Mutating a minibinder against endoribonuclease YbeY from Chloroflexota

Target sequence: MSIKVLNHKHEITMTRQQESIIRKAAEYTLYKENSSSKNVHVVITDDEEMQTLNFKFKGENTVTDVLSFNNNTDNEQNWPPNDLEFENILGEVVICLPQVVRQSLNKNVNLSRELALLTIHGILHLLGYDHETQNEEYIMFGKTSNILNKIYPNE

Starting binder: MRREFFDVRVSVAYPLDEKGRRELRRKARERGVESPIQLILLLLELGLGESFPTGRINFDIRFTR

Predicted starting complex, target first:
């Protein structure tokens, strides 16, 4: 597996510990889901880029904390283009760090734990888990909690 | 409010020939593109694709003179 944590914006300051937690969360999620052959990007971005993505893809001109982009196309064979060295990428989880910081402060929760949670959820979504029904949401929450507890035991 | 995760599916409306792929690669490298989502944003900026609010993007990659 290859987990790339990409910081798209120079203004964003992410600590080495935060990057390590995101990488560990992503790697362990793929391992637990028998998907160690998959490659994933976790993209850290700012309010402006997230707002652009959210508008272009959801029609909402707002910032959100996370979006996931599944690269498994159903009818076109050219994405991502192999010519651009994006081979075997399952998808990308895009996290708006400033938004997560604001949310973590407002909820009085640990930022690194919230980043891990969003990473785990994003990857489970890329793997085909859904949360449209209450039962599906319960299953995803259970998997997320189990993985998170391995990273943050008994905090 | 619940966290929302969204699948984006990408299709290319007009497949590139070899010359077009070389030019796209060149432009991507000039911009420091490191990920597919950066490439999507570049293509939209250049007017080479359309996005749909349901998360689907059609790209129509054209060469300009």
């Amino acid at each position: 597996m290859s987990i790339k944590v990409l910081n798209h914006k120079h203004e964003i300051t992410m600590t080495r510990q935060q990057e390590s937690i995101i990488r560990k969360a992503a790697e362990y999620t793929l391992y637990k889901e028998n998907s160690s052959s998959k490659n994933v990007h976790v993209v850290i971005t700012d309010d402006e880029e997230m707002q652009t993505l959210n508008f272009k893809f959801k029609g909402e001109n707002t910032v959100t904390d996370v979006l996931s982009f599944n690269n498994n196309t159903d009818n076109e064979q050219n994405w991502p283009p192999n010519d651009l060295e994006f081979e075997n990428i399952l998808g990308e989880v895009v996290i708006c760090l400033p938004q997560v910081v604001r949310q973590s402060l407002n909820k009085n929760v640990n930022l690194s734990r919230e980043l891990a949670l969003l990473t785990i959820h994003g990857i489970l979504h890329l793997l085909g888990y859904d949360h449209e029904t209450q039962n599906e949401e319960y299953i995803m929450f259970g998997k997320t909690s189990n993985i998170l507890n391995k990273i943050y035991p008994n905090e | 409010m619940r966290r929302e995760f969204f699948d984006v599916r990408v299709s290319v409306a007009y497949p590139l020939d070899e010359k077009g792929r070389r030019e796209l690669r060149r432009k991507a490298r000039e911009r420091g593109v490191e990920s597919p989502i950066q490439l999507i944003l570049l293509l939209l900026e250049l007017g080479l694709g359309e996005s749909f609010p349901t998360g689907r993007i059609n790209f129509d990659i054209r060469f300009t003179r």

None of these binders has been made or tested, so all structures and binding effects are predictions.

1. The first round tries R2E in a binder loop, where Arg2 only grazes the target's His131. The variant underperforms the starting design in silico and is dropped. Glu2 finds no stable partner, though so small a loss hardly explains the result.

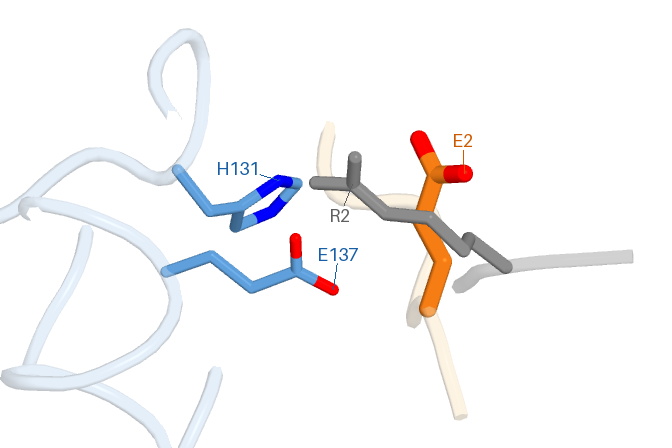
R2E near target His131 and Glu137, with the old side chain gray, the new one orange and target residues blue. Only one of the repeated predictions is pictured each time, with dashes for its possible hydrogen bonds; some don't hold up in repeat predictions, and the text doesn't count them.

2. In R3A/F6I/R9G/I37T, binder Arg3 and Arg9 start with only faint contacts, Phe6 rests on target Phe57, and Ile37 meets target Leu53, Phe69 and Glu92. The set is predicted to diminish binding and is discarded. No reliable binding arrangement emerges, so it is only a guess that polar threonine suits the hydrophobic patch poorly.

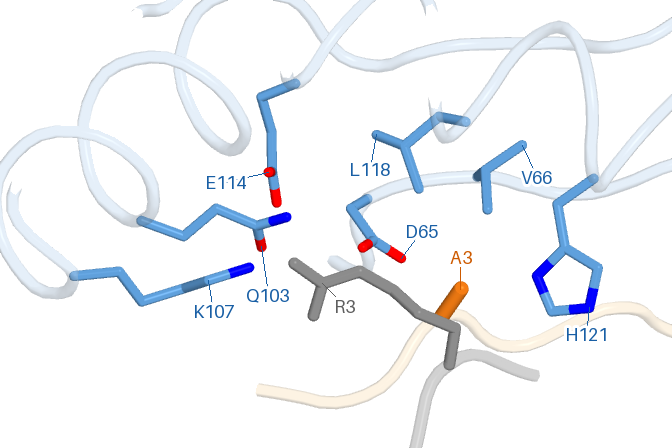
R3A, with target residues including Asp65, Glu114 and Leu118.

3. L43I alters a leucine in the binder's second helix that leans on target Trp79. Predicted binding is essentially unchanged, so leucine stays. The binder shifts, but isoleucine still reaches Trp79, suggesting that either hydrophobic shape will do.

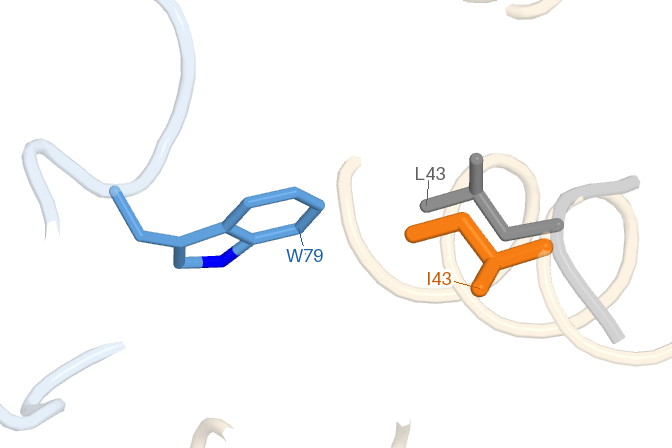
L43I beside target Trp79.

4. R2E/P36L pairs the earlier loop mutation with replacement of binder Pro36, which nestles among target Trp79, Pro80, Phe86, Ile89 and Glu92. This variant outperforms the start in silico and becomes the best design so far. The binder repositions, and Leu36 trades Trp79 for Phe69 while hydrogen bonding to Glu92 through its backbone. Since R2E alone was unfavorable, P36L probably deserves the credit: leucine offers more hydrophobic reach and a backbone NH that proline lacks.

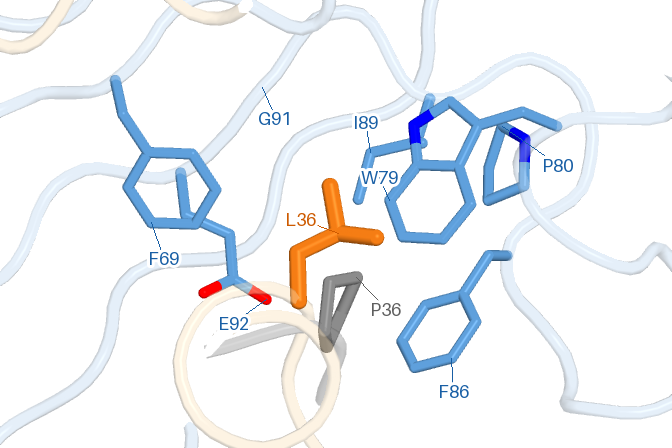
P36L amid target Phe69, Phe86, Ile89 and Glu92.

5. Next is M1I/Q38S, where binder Met1 lies against target Phe141 and Gln38 against target His8. The pair makes no real difference in silico and is not kept. Both contacts fade, so neither seems to contribute much.

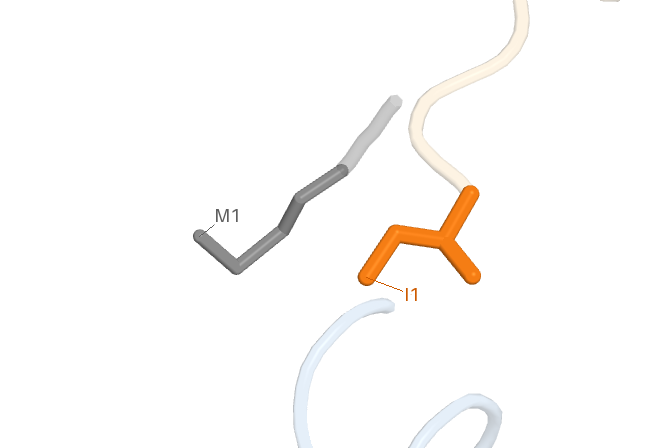
M1I, with the old binder overlaid on the new pose and no target residue near enough to draw.

6. With R29L/I37R/D60G/F63H, the binder's Arg29 has been salt bridging to target Asp83, Ile37 touching Leu53 and Phe69, Asp60 pairing backbones with Asn70, and Phe63 lying among Leu53, Asn54, Phe57, Lys58 and Leu67. The result is predicted to bind worse and is set aside. Arg37 gains salt bridges to target Glu49 and Glu92, and Gly60 keeps the pairing. However, Leu29 loses its partner and His63 turns to target Thr64 and Asp65. The new polar contacts may not repay the lost hydrophobic burial.

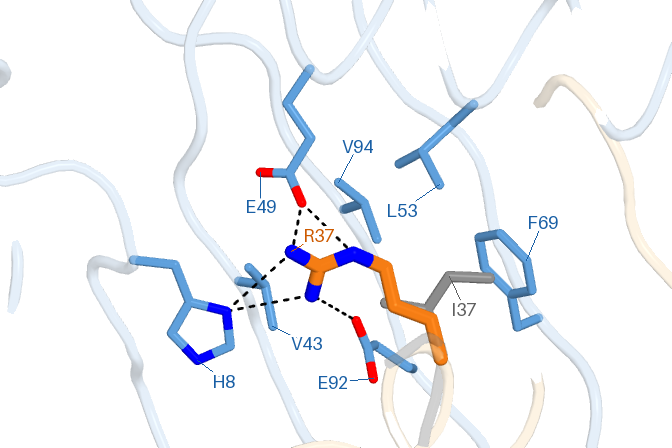
I37R with target His8, Glu49, Leu53, Phe69 and Glu92.

7. Going into D7K/I40V/I61V/R62Y, binder Asp7 sits near the like-charged target Asp130, Ile40 touches Phe69, and Ile61 touches Phe57 and Phe69. Binder Arg62 pairs backbones with Ser68, contacts His125 and Tyr129, and salt bridges to Asp130. Together the mutations are predicted to boost binding, and all carry forward. Val40 adds target Phe57 and Trp79, Val61 adds Leu67, and Tyr62 lies on Ser68 and His125, giving up the salt bridge. Lys7 has no lasting partner. Snugger packing and relief of charge repulsion are both plausible, but cannot be separated.

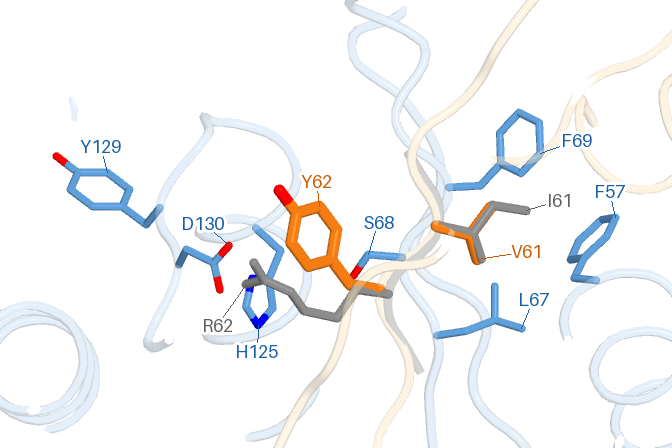
R62Y and I61V along target Phe57, Leu67, Ser68, Phe69 and His125.

8. F5W enlarges a ring on the binder's first strand that sits among target Val66, His121, His125 and His131. It outperforms the best design so far in silico and is adopted. Trp5 keeps those neighbors and adds Leu67, so the broader indole probably fills this histidine-lined site more fully.

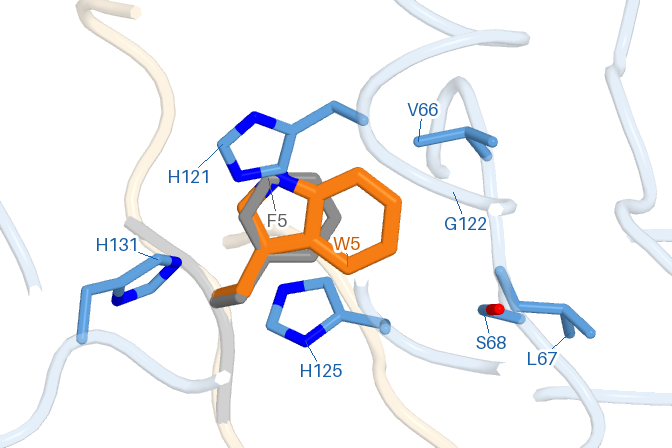
F5W among target Val66, Leu67, His121, His125 and His131.

9. I37V trims binder Ile37, which now touches target His8, Leu53, Phe69 and Val94. Binding is predicted to stay about level, and isoleucine is retained. Valine loses His8 and Leu53 but holds Phe69, Val94 and the backbone hydrogen bond to Glu92, which are apparently enough.

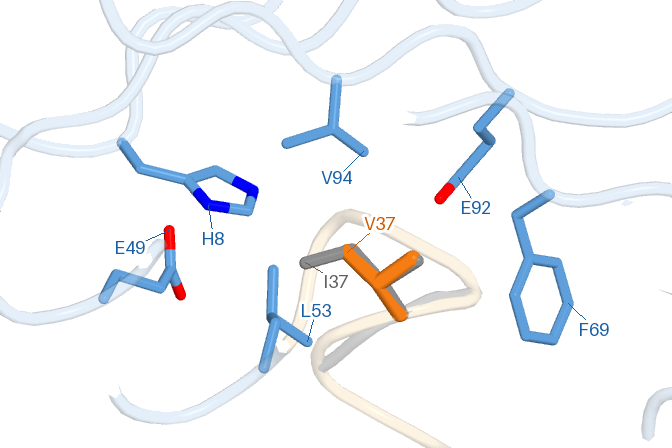
I37V near target Leu53, Phe69, Glu92 and Val94.

10. Before R3K/Y14F/A28V/F59Y, binder Arg3 forms salt bridges with target Asp65 and Glu114 and also contacts Gln103 and Leu118. Binder Tyr14 hydrogen bonds to the Asn78 backbone, Ala28 touches Leu84, and Phe59 meets Phe69, Thr73 and Trp79. Predicted binding is far worse, and the set is rejected. Lys3 retains only Asp65, Phe14 loses the hydrogen bond, and Tyr59 hydrogen bonds to Trp79 instead of packing on it, while Val28 keeps Leu84. These conservative swaps may each cost a specific interaction.

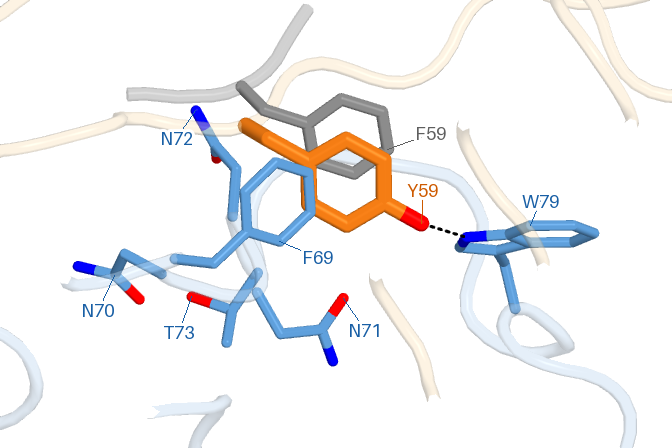
F59Y with target Phe69, Asn71, Thr73 and Trp79.

11. R3D/F6H/Y14K/Q38S revisits binder Arg3, by the target's acidic pair, and Tyr14, on Asn78, Trp79 and Pro81. Binder Phe6 rests on Lys58 and Gln38 on His8. The variant underperforms by a wide margin in silico and goes no further. Asp3 has no steady partner, and the other new residues scarcely reach the target. Q38S was tolerated earlier, so charge reversal at position 3 and the lost rings are likelier causes.

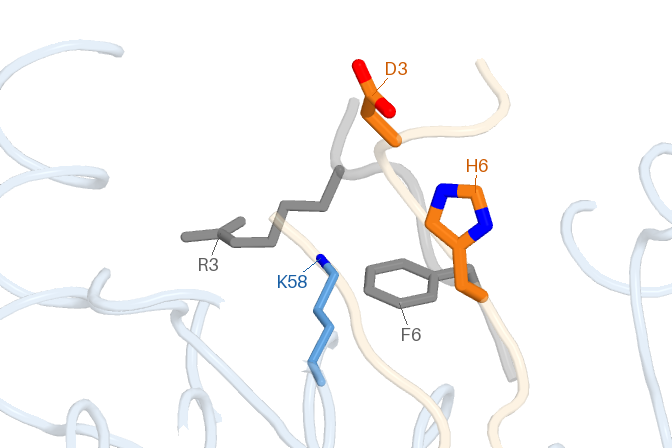
R3D and F6H with target Lys58, the old binder overlaid on the new pose.

12. E34Q/V61K changes binder Glu34, which skims target Leu6, His8, His41 and Phe86, and Val61, which sits against Phe57, Leu67 and Phe69. The pair is predicted to diminish binding sharply and is dropped. Gln34 remains peripheral, while Lys61 loses Leu67. Placing a charge in that hydrophobic patch is the likely problem.

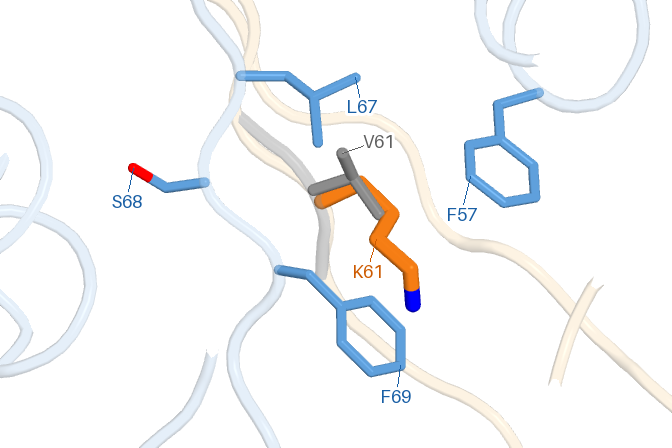
V61K by target Phe57, Leu67 and Phe69.

13. In V8A/L16A/L44Q/F63L, binder Val8 touches target Lys58, Leu16 has no regular contact, Leu44 brushes Lys56 and Phe57, and Phe63 covers Asn54, Phe57, Lys58 and Leu67. This design is predicted to bind worse and is not kept. Ala8 and Leu63 both lose Lys58, while Ala16 and Gln44 offer little. Thinner hydrophobic coverage of the target's helix may be responsible.

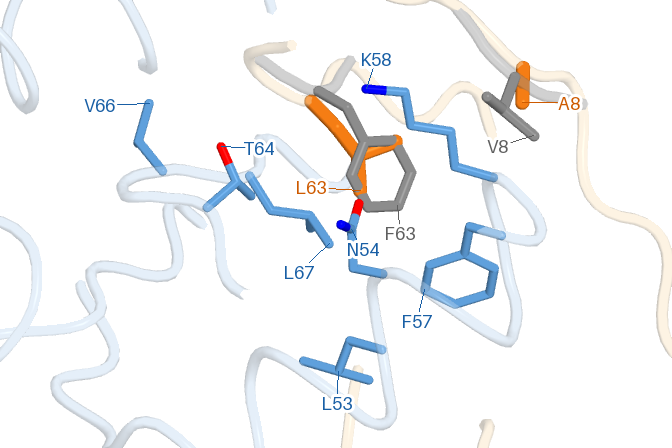
F63L and V8A near target Asn54, Phe57, Lys58 and Leu67.

14. R3E/Q38A/L39Q/L43M replaces binder Arg3, partner of target Asp65 and Glu114, along with Gln38 on His8, Leu39 on Trp79, Leu84 and Phe86, and Leu43 on Trp79. In silico it underperforms badly and is discarded. Glu3 faces the like-charged Asp65, Ala38 hardly reaches His8, and Gln39 keeps only Trp79, which Met43 also holds. Repulsion and lost hydrophobic contact could both contribute.

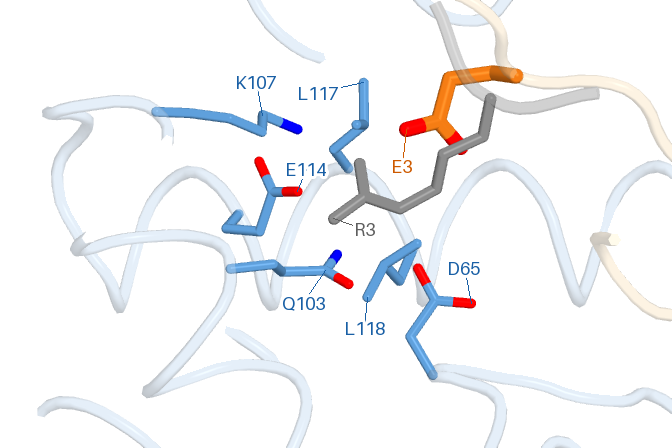
R3E with target Asp65, Lys107 and Glu114.

15. E34L/L36M/N58P/F63Y involves the binder's peripheral Glu34, Leu36 in the target's Phe69 and Phe86 pocket, Asn58 with its backbone bond to Thr73, and Phe63 by Phe57. Binding is predicted to diminish, so nothing is carried over. Leu34 stays marginal and Met36 keeps most contacts, but Pro58 loses the hydrogen bond and Tyr63 loses target Asn54 and Phe57. The likely cost lies in these changes to the binder's second strand.

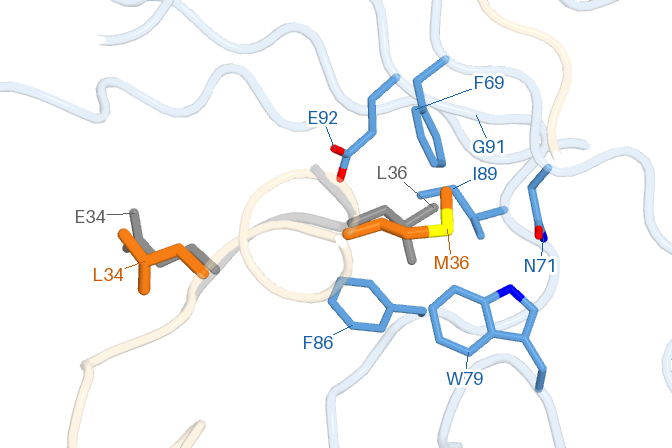
L36M and E34L, with target Phe69, Trp79, Phe86 and Glu92.

16. For R9A/E34L/S35R/L41V, binder Arg9 begins salt bridged to target Asp74, Glu34 is at the rim, Ser35 hydrogen bonds to His8, and Leu41 touches Leu53 and Lys56. The variant is predicted to bind much worse and is rejected. The binder shifts, bringing Leu34 onto target Leu53 and Phe69 and Arg35 to Glu49, while Ala9 and Val41 lose most or all contact. The rearrangement seems to cost more than it gains.

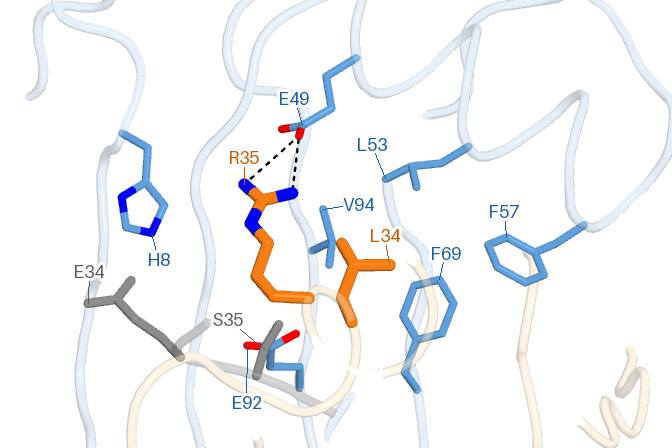
S35R and E34L near target Glu49, Leu53 and Phe69, the old binder overlaid on the new pose.

17. In L24F/L44M/G55I/T64P, binder Leu24 grazes target Pro81, Leu44 brushes Lys56 and Phe57, Gly55 has no steady partner, and Thr64 hydrogen bonds to Asp65 and Val66. The combination is predicted to boost binding and is kept. Phe24 settles on target Trp79 and Pro81, Met44 on Lys56 and Phe57, and Ile55 on Gln77. Pro64 loses the hydrogen bonds but still touches Val66. Added packing at the edges plausibly explains the gain, though no mutation is isolated.

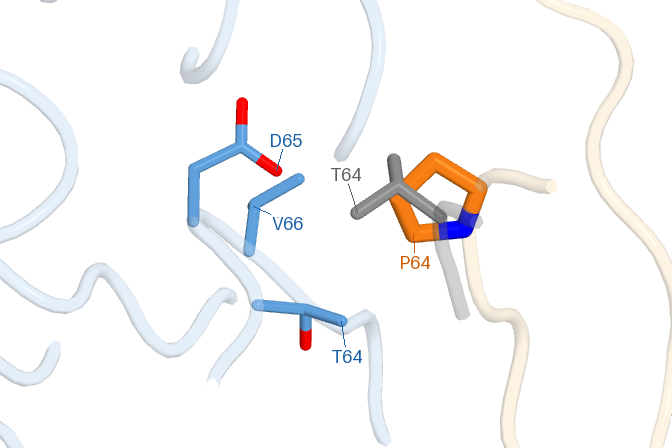
T64P beside target Thr64, Asp65 and Val66.

The best design overall carries the mutations of rounds 4, 7, 8 and 17, and is predicted to bind far better than the start: MEREWFKVRVSVAYPLDEKGRREFRRKARERGVESLIQLVLLLMELGLGESFPTIRINFDVYFPR

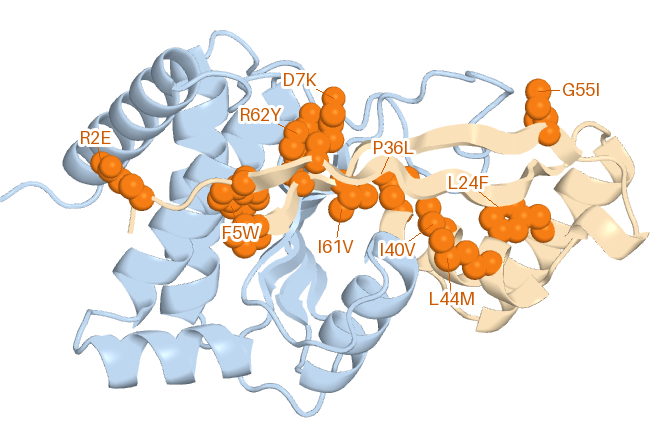
The final complex, target pale blue and binder pale orange, with side chains that differ from the start as orange spheres.

The predictions favor broad hydrophobic coverage of this target, with the clearest evidence for leucine at binder position 36, by target Phe69 and Phe86, and tryptophan at 5, among the target's histidines. Small aliphatic residues suit binder positions 37, 40 and 61 around target Phe69, and phenylalanine suits 63 by target Phe57. Binder Tyr14, Phe24, Leu39 and Phe59 cover target Trp79, while binder residues 60 and 62 pair backbones with target Asn70 and Ser68. Arginines at binder positions 3, 9 and 29 complement target Asp65, Asp74 and Asp83.

The predictions disfavor an acid at binder position 3, a charge at 61, proline at 58, and trading hydrophobic packing for polar contacts. Those warnings all come from combined mutations, so each is tentative.